The target is the protein component of ribonuclease P from Gammaproteobacteria, part of the enzyme that trims the 5′ ends of precursor tRNAs. The site spans helices, strands and loops, and is rich in arginines with a few hydrophobic side chains among them. The binder is an antibody Fv, made of a VH and a VL domain.

Target sequence: MSPKSGENAPCRFPKTARLGTAADFRRVFARPVRSTDDYFTVQALSGHAGRARLGLAIAKRHVRRAVDRNRLKRIAREVFRHEQMRLAGIDFVVSARAPAATAQRQILAESLRQHFERLHGRIDRTDPQARRGARTSQPR

Starting design: VH: QVQLQQPGTDLVKPGASVKLSCKASGYDFEYSNFHWVKQRPGQGLEWIGNINLEYDYTNQNEKFKNKATLTVDKSSSTAYMHLSSLTSEDSAVYYCAINGIDDYYWGQGTTLTVSS VL: DIVMTQSQKFMSTSVGDRVSVTCKASQNIGMNLAWYQQKPGQSPKALIYSAKSRQSGVPDRFTGSGSGTDFTLTISDVQSEDLTEYFCEQYFDAPFTFGGGTKLEIK

Predicted starting complex, target first:
Amino acid sequence: MSPKSGENAPCRFPKTARLGTAADFRRVFARPVRSTDDYFTVQALSGHAGRARLGLAIAKRHVRRAVDRNRLKRIAREVFRHEQMRLAGIDFVVSARAPAATAQRQILAESLRQHFERLHGRIDRTDPQARRGARTSQPR
Amino acid sequence: QVQLQQPGTDLVKPGASVKLSCKASGYDFEYSNFHWVKQRPGQGLEWIGNINLEYDYTNQNEKFKNKATLTVDKSSSTAYMHLSSLTSEDSAVYYCAINGIDDYYWGQGTTLTVSS
Amino acid sequence: DIVMTQSQKFMSTSVGDRVSVTCKASQNIGMNLAWYQQKPGQSPKALIYSAKSRQSGVPDRFTGSGSGTDFTLTISDVQSEDLTEYFCEQYFDAPFTFGGGTKLEIK
């Protein structure tokens, strides 16, 4: 069976946007910048120029039910997909903490967006606040 | 606020083994990522390896694969590096460092002397 | 292994000057570079991470710049305590490797 690439062209999470190997994860885990709250720990490391990449490390010991882990993975992929161009050049790994399993989607999505923004600012040090008049008013 | 305590000196004989310690405080040990670095007098710094507790990953410089073993004791918040089959080339200052959330803190180092 | 080169082992400067220490990677490491200061008899102190980000508590006179393969640590308004040794480190890929060091000396 041949894939219908043109018919379903928007691959929401293409292979080139995934951390695909154990080596990729090991690289991020060696010396990451981290951001954490009640729901997630996100680790990040600068890559080379190019597409941002996302790895998911949602452990069974923190989120017992597979349906909940799959829900968190879907939320993380969706948030990342909408942020991906802004996050170029950075590798991310998202891990979930137990409260994430039962939290509302909107809360989880906002948590993830803030993590990506904080980590982006620390790794790709362009001072987003240095241009006061350029700051957009996007509540998140 | 992160503090790393290392013994200041250790004197050992050639052929012996030693276990160097690095006790952490002021940081959540479960999320610790410990690094070990060797510095010989008049020489640069050599990365030995790291152990990331949150993800249970250990990376190690191939140069040290038969020399150094990295472990942790969660109950005492202490990282360890075991050095085996000591020779005079192992005489150095050994630092531990902790990779925090957005910073990197070094211990004061242990000066290891391997001498008869 | 990624080789980190600090081509000047010694640099002469004076208090109040502006000095730049350079570091070159043997391959593209993105922004995965740290700068350390080491005073005689002391452990290294982290100054810069991610090539340009100052660690908390580091004075504003220390500035990191560059990406890819060429990196610079600039010290403006050099103080007497800055006349010591500086190392770069890449952490793009294991094994992590350090530059050979650059010692700042009084002119």
């Amino acid at each position: 069976m041949s894939p219908k690439s043109g018919e379903n062209a928007p691959c929401r999470f293409p292979k080139t946007a995934r951390l695909g190997t154990a080596a990729d994860f090991r690289r991020v885990f060696a010396r990451p910048v981290r951001s954490t709250d009640d729901y997630f720990t996100v680790q990040a490391l600068s890559g080379h120029a190019g597409r941002a990449r996302l790895g998911l490390a949602i452990a069974k010991r923190h989120v017992r039910r597979a349906v909940d882990r799959n829900r968190l993975k879907r939320i993380a992929r969706e948030v990342f997909r909408h942020e991906q161009m802004r996050l170029a050049g950075i590798d991310f790994v998202v891990s979930a903490r137990a409260p994430a399993a039962t939290a509302q989607r909107q809360i989880l999505a906002e948590s993830l967006r803030q993590h990506f923004e904080r980590l982006h600012g620390r790794i790709d040090r362009t001072d987003p606040q240095a241009r006061r008049g350029a700051r957009t008013s996007q509540p998140r | 606020q992160v503090q790393l305590q290392q013994p200041g000196t250790d004197l050992v004989k050639p052929g012996a083994s030693v276990k160097l310690s690095c006790k952490a405080s002021g940081y959540d040990f479960e999320y610790s990522n410990f690094h070990w670095v060797k510095q010989r007098p008049g020489q640069g710094l050599e990365w030995i390896g790291n152990i990331n507790l949150e993800y249970d990953y250990t990376n190690q410089n191939e140069k040290f694969k038969n020399k150094a073993t990295l472990t942790v004791d969660k109950s005492s918040s202490t990282a360890y590096m075991h050095l085996s089959s000591l020779t005079s080339e192992d005489s150095a200052v050994y630092y531990c460092a902790i990779n925090g959330i957005d910073d990197y803190y070094w211990g004061q180092g242990t000066t290891l002397t391997v001498s008869s | 292994d990624i080789v980190m080169t600090q081509s000047q082992k010694f640099m002469s400067t004076s208090v109040g000057d502006r000095v730049s220490v350079t570091c070159k990677a043997s391959q593209n490491i993105g922004m995965n570079l740290a700068w350390y200061q080491q005073k005689p008899g002391q452990s290294p102190k982290a100054l810069i991470y991610s090539a340009k980000s100052r660690q908390s508590g580091v004075p504003d006179r220390f500035t990191g710049s560059g990406s890819g393969t060429d990196f610079t640590l600039t010290i403006s308004d050099v103080q007497s305590e800055d006349l010591t040794e500086y190392f770069c480190e890449q952490y793009f890929d294991a094994p992590f490797t350090f530059g050979g060091g650059t010692k700042l000396e009084i002119k």

Residues are numbered sequentially along each chain, not by an antibody scheme. Binder residues carry a VH or VL label, and unlabelled ones belong to the target. All structures and binding effects here are computed predictions, and none comes from an experiment.

The starting design is the current lead as we begin with VL S53D. This CDR-L2 serine hydrogen-bonds to Arg125 and to the backbone of Arg122. The mutant ranks far lower. Aspartate forms a salt bridge with Arg125 but gives up the backbone bond, and VH Asn99 loses a hydrogen bond to Arg34. A charge pair probably cannot make up for a small hydroxyl well placed against the main chain.

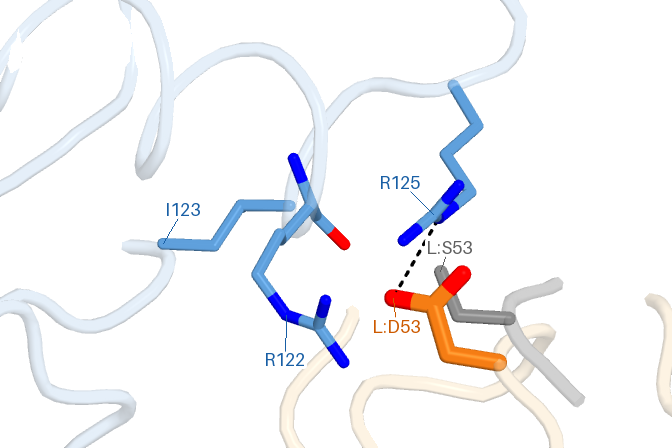
VL S53D beside Arg122 and Arg125, with the old side chain gray, the new one orange and target residues blue. Throughout, dashed lines are the polar contacts of just the one model drawn; the text counts only contacts that most of the models share.

VH N52Y changes a CDR-H2 asparagine that rests against Phe29 and hydrogen-bonds to its backbone. The predicted effect is positive, and the mutant becomes the current lead. Tyrosine drops that bond but packs against both Phe29 and Gln43, and hydrogen-bonds to Arg34 and Gln43. Nearby, VH Glu54 gains a salt bridge with Arg61, while VH Tyr27 lets go of Arg34. The likely advantage is reach: the ring covers a hydrophobic surface and delivers a hydroxyl to polar partners beyond it.

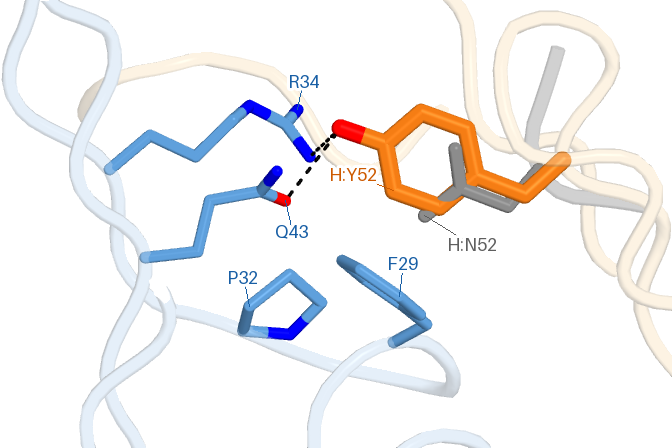
VH N52Y with Phe29, Arg34 and Gln43.

Next, VL N32T is paired with VL Y91W. The asparagine touches Leu45 and Ser46 and bonds to the Ser46 backbone, while the tyrosine lies against Arg31 and Leu45. Together they rank much lower. Tryptophan keeps the tyrosine's partners, but threonine retains only Leu45, and VL Met31 and VL Ser53 both lose hydrogen bonds. The larger ring may push the light chain out of position, although the pair does not separate the two effects.

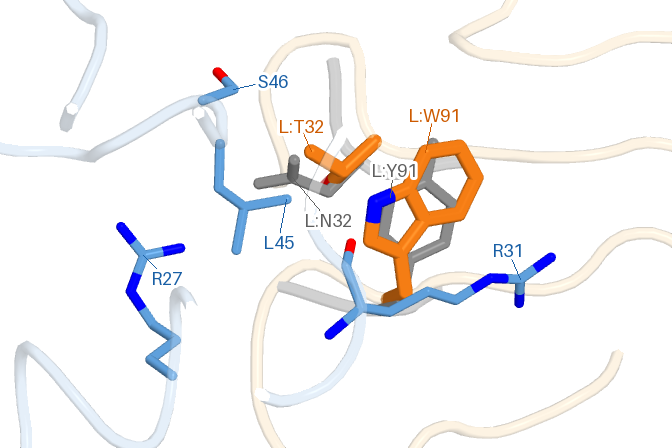
VL N32T and VL Y91W near Arg31, Leu45 and Ser46.

VL S53L returns to the serine that bonds to the Arg122 backbone. This mutant ranks lower than the current lead. Leucine leans on Arg122 but has no side-chain group that can hydrogen-bond. Aspartate and leucine both forfeit the same bond, which suggests that it is what makes serine useful here.

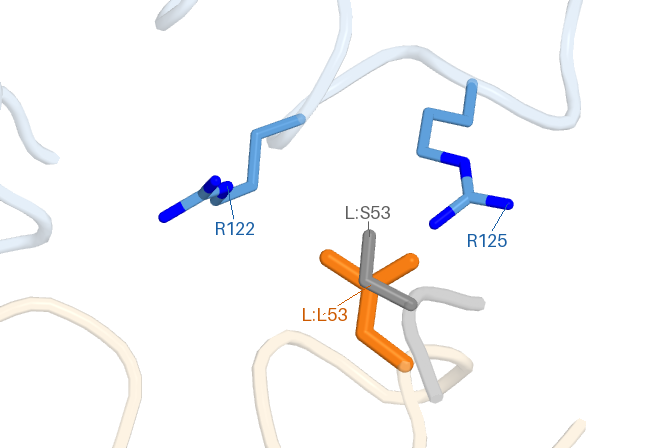
VL S53L next to Arg122 and Arg125.

In CDR-H3, VH I101L swaps an isoleucine packed against Arg34 for its isomer. The ranking stays about the same. Leucine keeps the packing and shows a backbone-to-backbone hydrogen bond with Arg34, so the branching of this side chain seems unimportant.

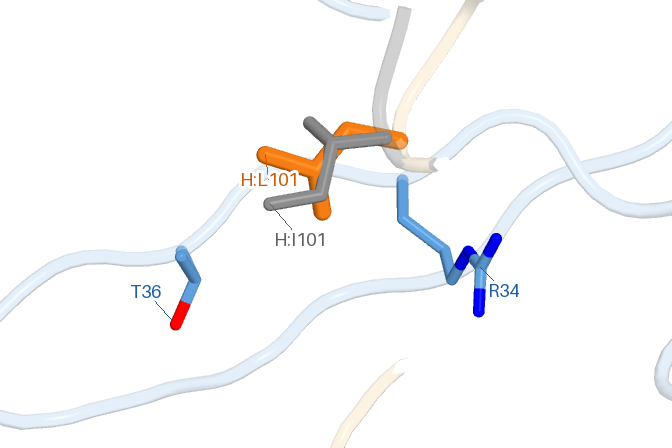
VH I101L with Arg34 and Thr36.

VH I101F puts an aromatic ring in place of the same isoleucine on Arg34. Again the predicted effect is neutral. Phenylalanine makes the contacts leucine did and also reaches Thr36. There is evidently room, but extra hydrophobic surface appears to earn little.

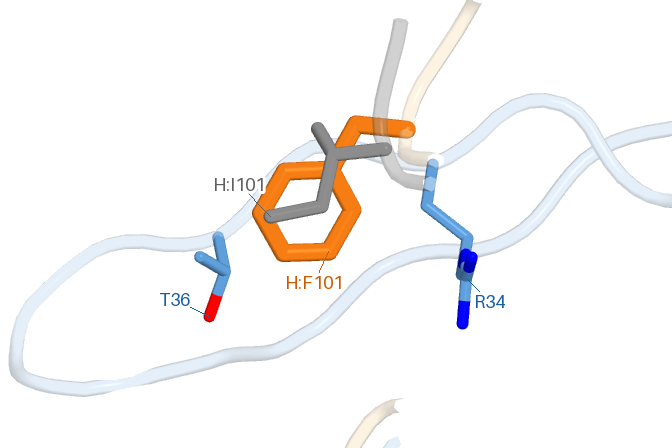
VH I101F alongside Arg34 and Thr36.

VL F92D replaces a CDR-L3 phenylalanine that touches Arg27, Gly47 and His48, with its own backbone bonded to Arg27. It ranks higher and takes over as the current lead. Aspartate preserves the backbone bond, adds a salt bridge with Arg27 and hydrogen-bonds to His48. A carboxylate probably suits these polar neighbors better than a nonpolar ring does, and here it comes without sacrificing the main-chain bond.

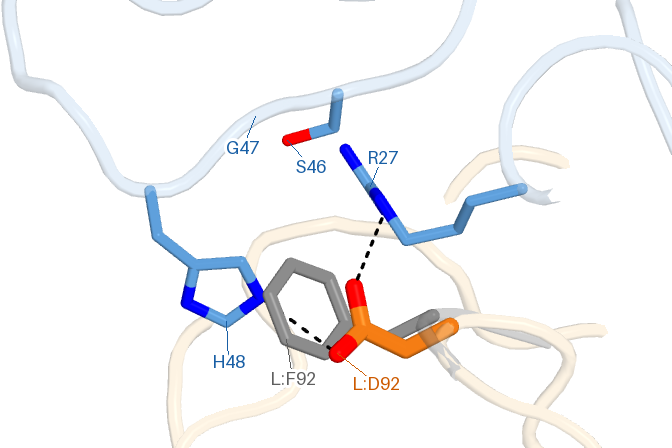
VL F92D among Arg27, Gly47 and His48.

VL N32V alters the asparagine that sits against Leu45 and Ser46 and bonds to the Ser46 backbone. The mutant ranks level with the current lead. Valine still touches both residues, though the hydrogen bond disappears and VL Met31 loses its hold on Ser46. Those contacts seem dispensable.

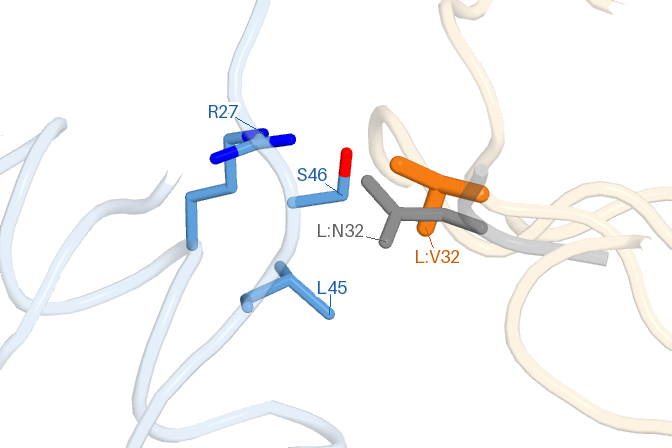
VL N32V near Leu45 and Ser46.

VH Y57F removes the hydroxyl from a tyrosine lying against Phe25, Arg26 and Phe29. Little changes in the ranking. Phenylalanine stays on Arg26 and Phe29, and since the hydroxyl had no hydrogen bond to the target, there was presumably little to lose.

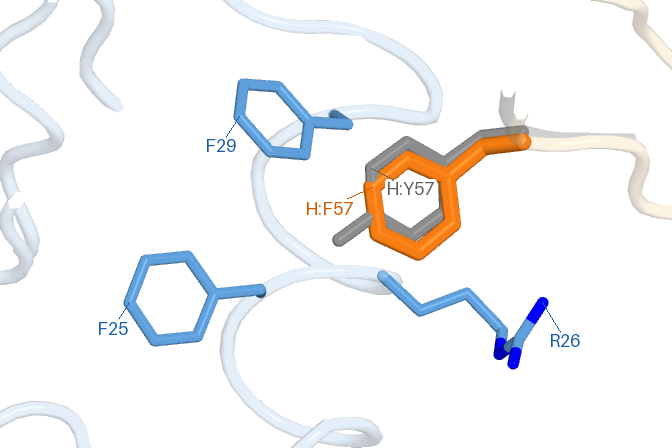
VH Y57F with Phe25, Arg26 and Phe29.

Two CDR-L1 replacements follow, VL G30N and VL N32T. The glycine only grazes Ser46 and His48, while the asparagine holds Leu45 and Ser46. Their combined predicted effect is neutral. VL Asn30 hydrogen-bonds to His48 and the Gly47 backbone, but VL Thr32 and VL Met31 lose contact with Ser46, so gains and losses may cancel. Threonine is tolerated in this setting, which casts some suspicion on the tryptophan in the earlier pair.

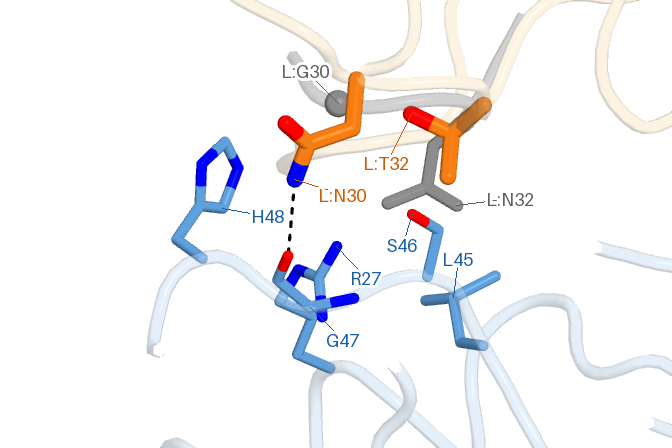
VL G30N and VL N32T beside Ser46, Gly47 and His48.

VL Y91S shrinks the tyrosine that packs against Arg31 and Leu45. The mutant holds roughly the same rank. Serine touches only Arg31, and VH Tyr104 picks up a hydrogen bond to that arginine, perhaps compensating. This position may accept a smaller residue more readily than a larger one.

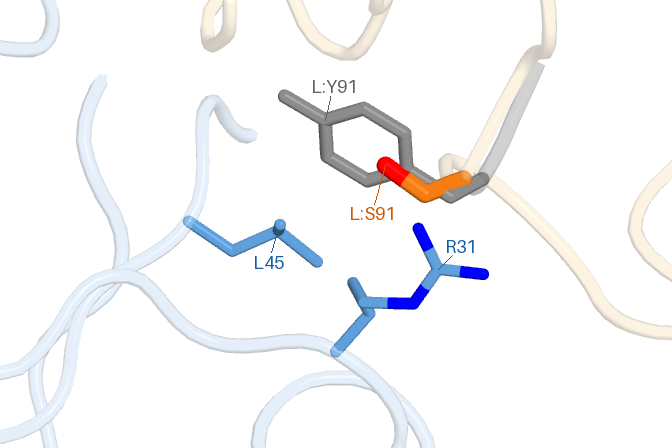
VL Y91S with Arg31 and Leu45.

VH Y57L and VH I101N come together, changing the tyrosine on Phe25, Arg26 and Phe29 and the isoleucine on Arg34. The predicted effect is positive, making this the current lead. Leucine keeps Arg26 and Phe29. Asparagine packs against Arg34 and hydrogen-bonds to it through both backbone and side chain. VH Tyr27 also regains its bond to Arg34, while VH Tyr31 loses bonds to Thr36 and Thr41. An amide can engage arginine in a way the hydrophobic residues cannot, a plausible explanation, but neither replacement is tested alone.

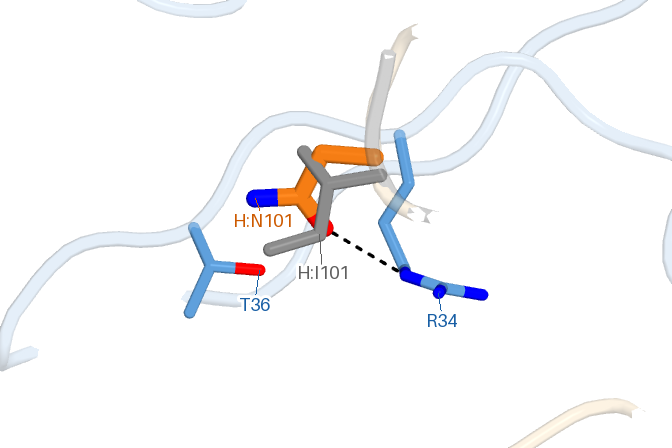
VH I101N next to Arg34 and Thr36.

VH Y31W is combined with VH D102E. The tyrosine bonds to Arg34 through its backbone, and the aspartate forms a salt bridge with Arg122. The ranking barely moves. Both interactions survive, tryptophan spreads over Thr41, Ser95 and Arg97, and glutamate adds a salt bridge with Arg118. These extra contacts bring no clear gain, for reasons the contacts themselves do not reveal.

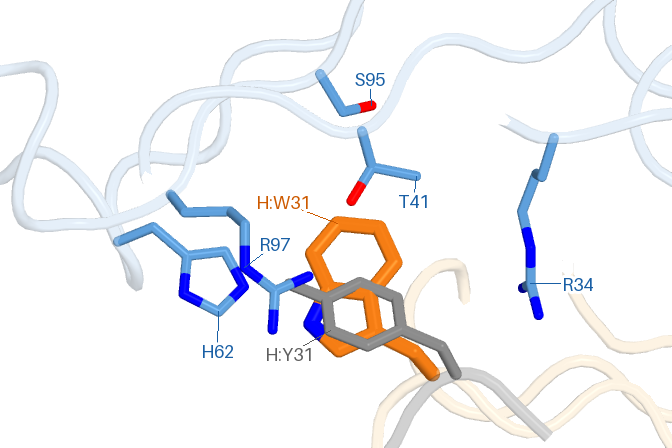
VH Y31W near Arg34, Thr41, Ser95 and Arg97.

VH L57P replaces the leucine resting on Arg26 and Phe29. The predicted effect is close to nil. Proline makes no consistent contact with the target, and VH Tyr55 loses its hydrogen bonds to Gln43 and Ser95, though new contacts appear elsewhere. Packing from VH position 57 seems to contribute little.

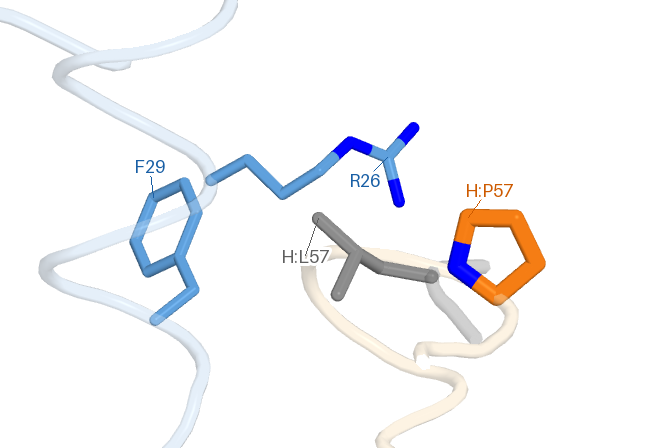
VH L57P with Arg26 and Phe29.

The next mutant carries VH N59H and VL Y49W. The asparagine hydrogen-bonds to Arg26, and the framework tyrosine lies against Val33 and Arg122. It ranks lower. Histidine bonds to the Arg26 backbone and touches Arg26 and Ala30, while tryptophan keeps the tyrosine's partners. However, VH Asn101 loses its side-chain bond to Arg34 and VH Leu57 slips off Arg26. Added bulk may shift the fit, and either replacement could be responsible.

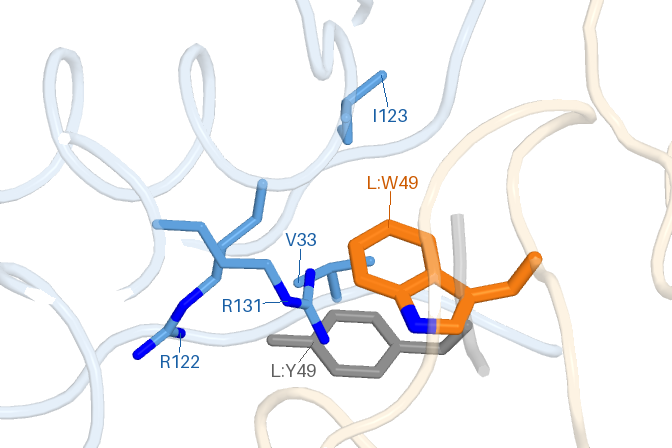
VL Y49W beside Val33 and Arg122.

VH N101D and VL D92E change the asparagine bonded to Arg34 and the aspartate that engages Arg27 and His48. Here the predicted effect is negative. VH Asp101 gains a salt bridge with Arg34 and a hydrogen bond to Thr36, but VH Gly100 loses its backbone bond to Arg34. VL Glu92 keeps the side-chain interactions while losing its backbone bond to Arg27. The lost main-chain bonds may outweigh the new salt bridge, though the cost cannot be assigned to one replacement.

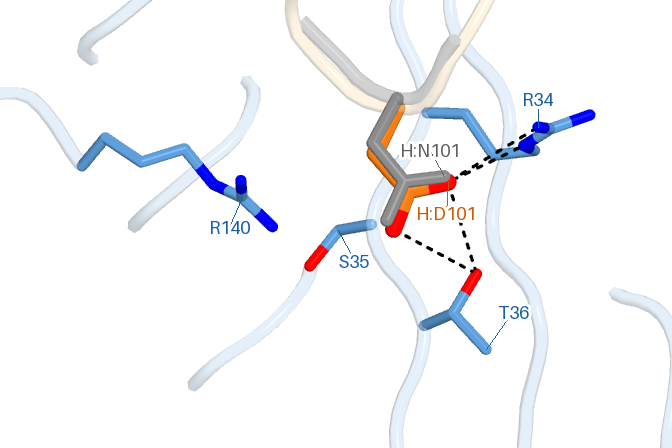
VH N101D with Arg34 and Thr36.

VH Y31E puts an acid in place of the tyrosine whose backbone bonds to Arg34. It ranks about even with the current lead. Glutamate keeps that bond and adds a salt bridge with Arg97. Tyrosine, tryptophan and glutamate all preserve the backbone contact, which probably matters more here than the side chain.

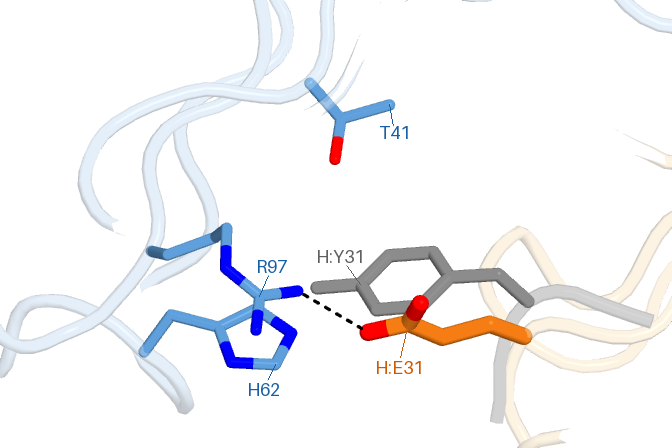
VH Y31E near Thr41, His62 and Arg97.

The best design overall carries VH N52Y, VH Y57L, VH I101N and VL F92D. It ranks far higher than the starting design, and its interface is predicted with confidence.

Final design: VH: QVQLQQPGTDLVKPGASVKLSCKASGYDFEYSNFHWVKQRPGQGLEWIGNIYLEYDLTNQNEKFKNKATLTVDKSSSTAYMHLSSLTSEDSAVYYCAINGNDDYYWGQGTTLTVSS VL: DIVMTQSQKFMSTSVGDRVSVTCKASQNIGMNLAWYQQKPGQSPKALIYSAKSRQSGVPDRFTGSGSGTDFTLTISDVQSEDLTEYFCEQYDDAPFTFGGGTKLEIK

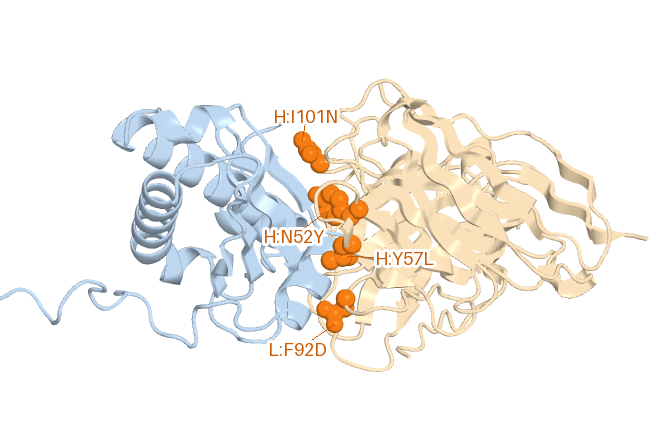
The final complex, with the target pale blue, the binder pale orange and side chains that differ from the start shown as orange spheres.

The predictions favor a binder that grips the target from Arg26 to Arg34 with well-placed polar groups. At the center, Arg31 forms a salt bridge with VL Glu89 and a hydrogen bond with VL Tyr36, while VH Asn33 and VH His35 bond to the backbone at Ala30. These binder residues are never varied, so their importance is inferred from the structure alone.

Around that core, the favored choices are a tyrosine at VH 52 to span Phe29, Arg34 and Gln43, an aspartate at VL 92 for Arg27 and His48, and a serine at VL 53 for the Arg122 backbone. Asparagine at VH 101 appears to suit Arg34, although its support comes from a pair with leucine at VH 57. VH 31, VH 57 and VL 32 accept varied side chains.

The predictions argue against trading backbone hydrogen bonds for salt bridges and, more tentatively, against tryptophan at VL 49 or VL 91. Despite all its arginines, this target does not reward negative charge everywhere: an acid is favored where it reaches a partner and leaves the main-chain bonds to the target intact.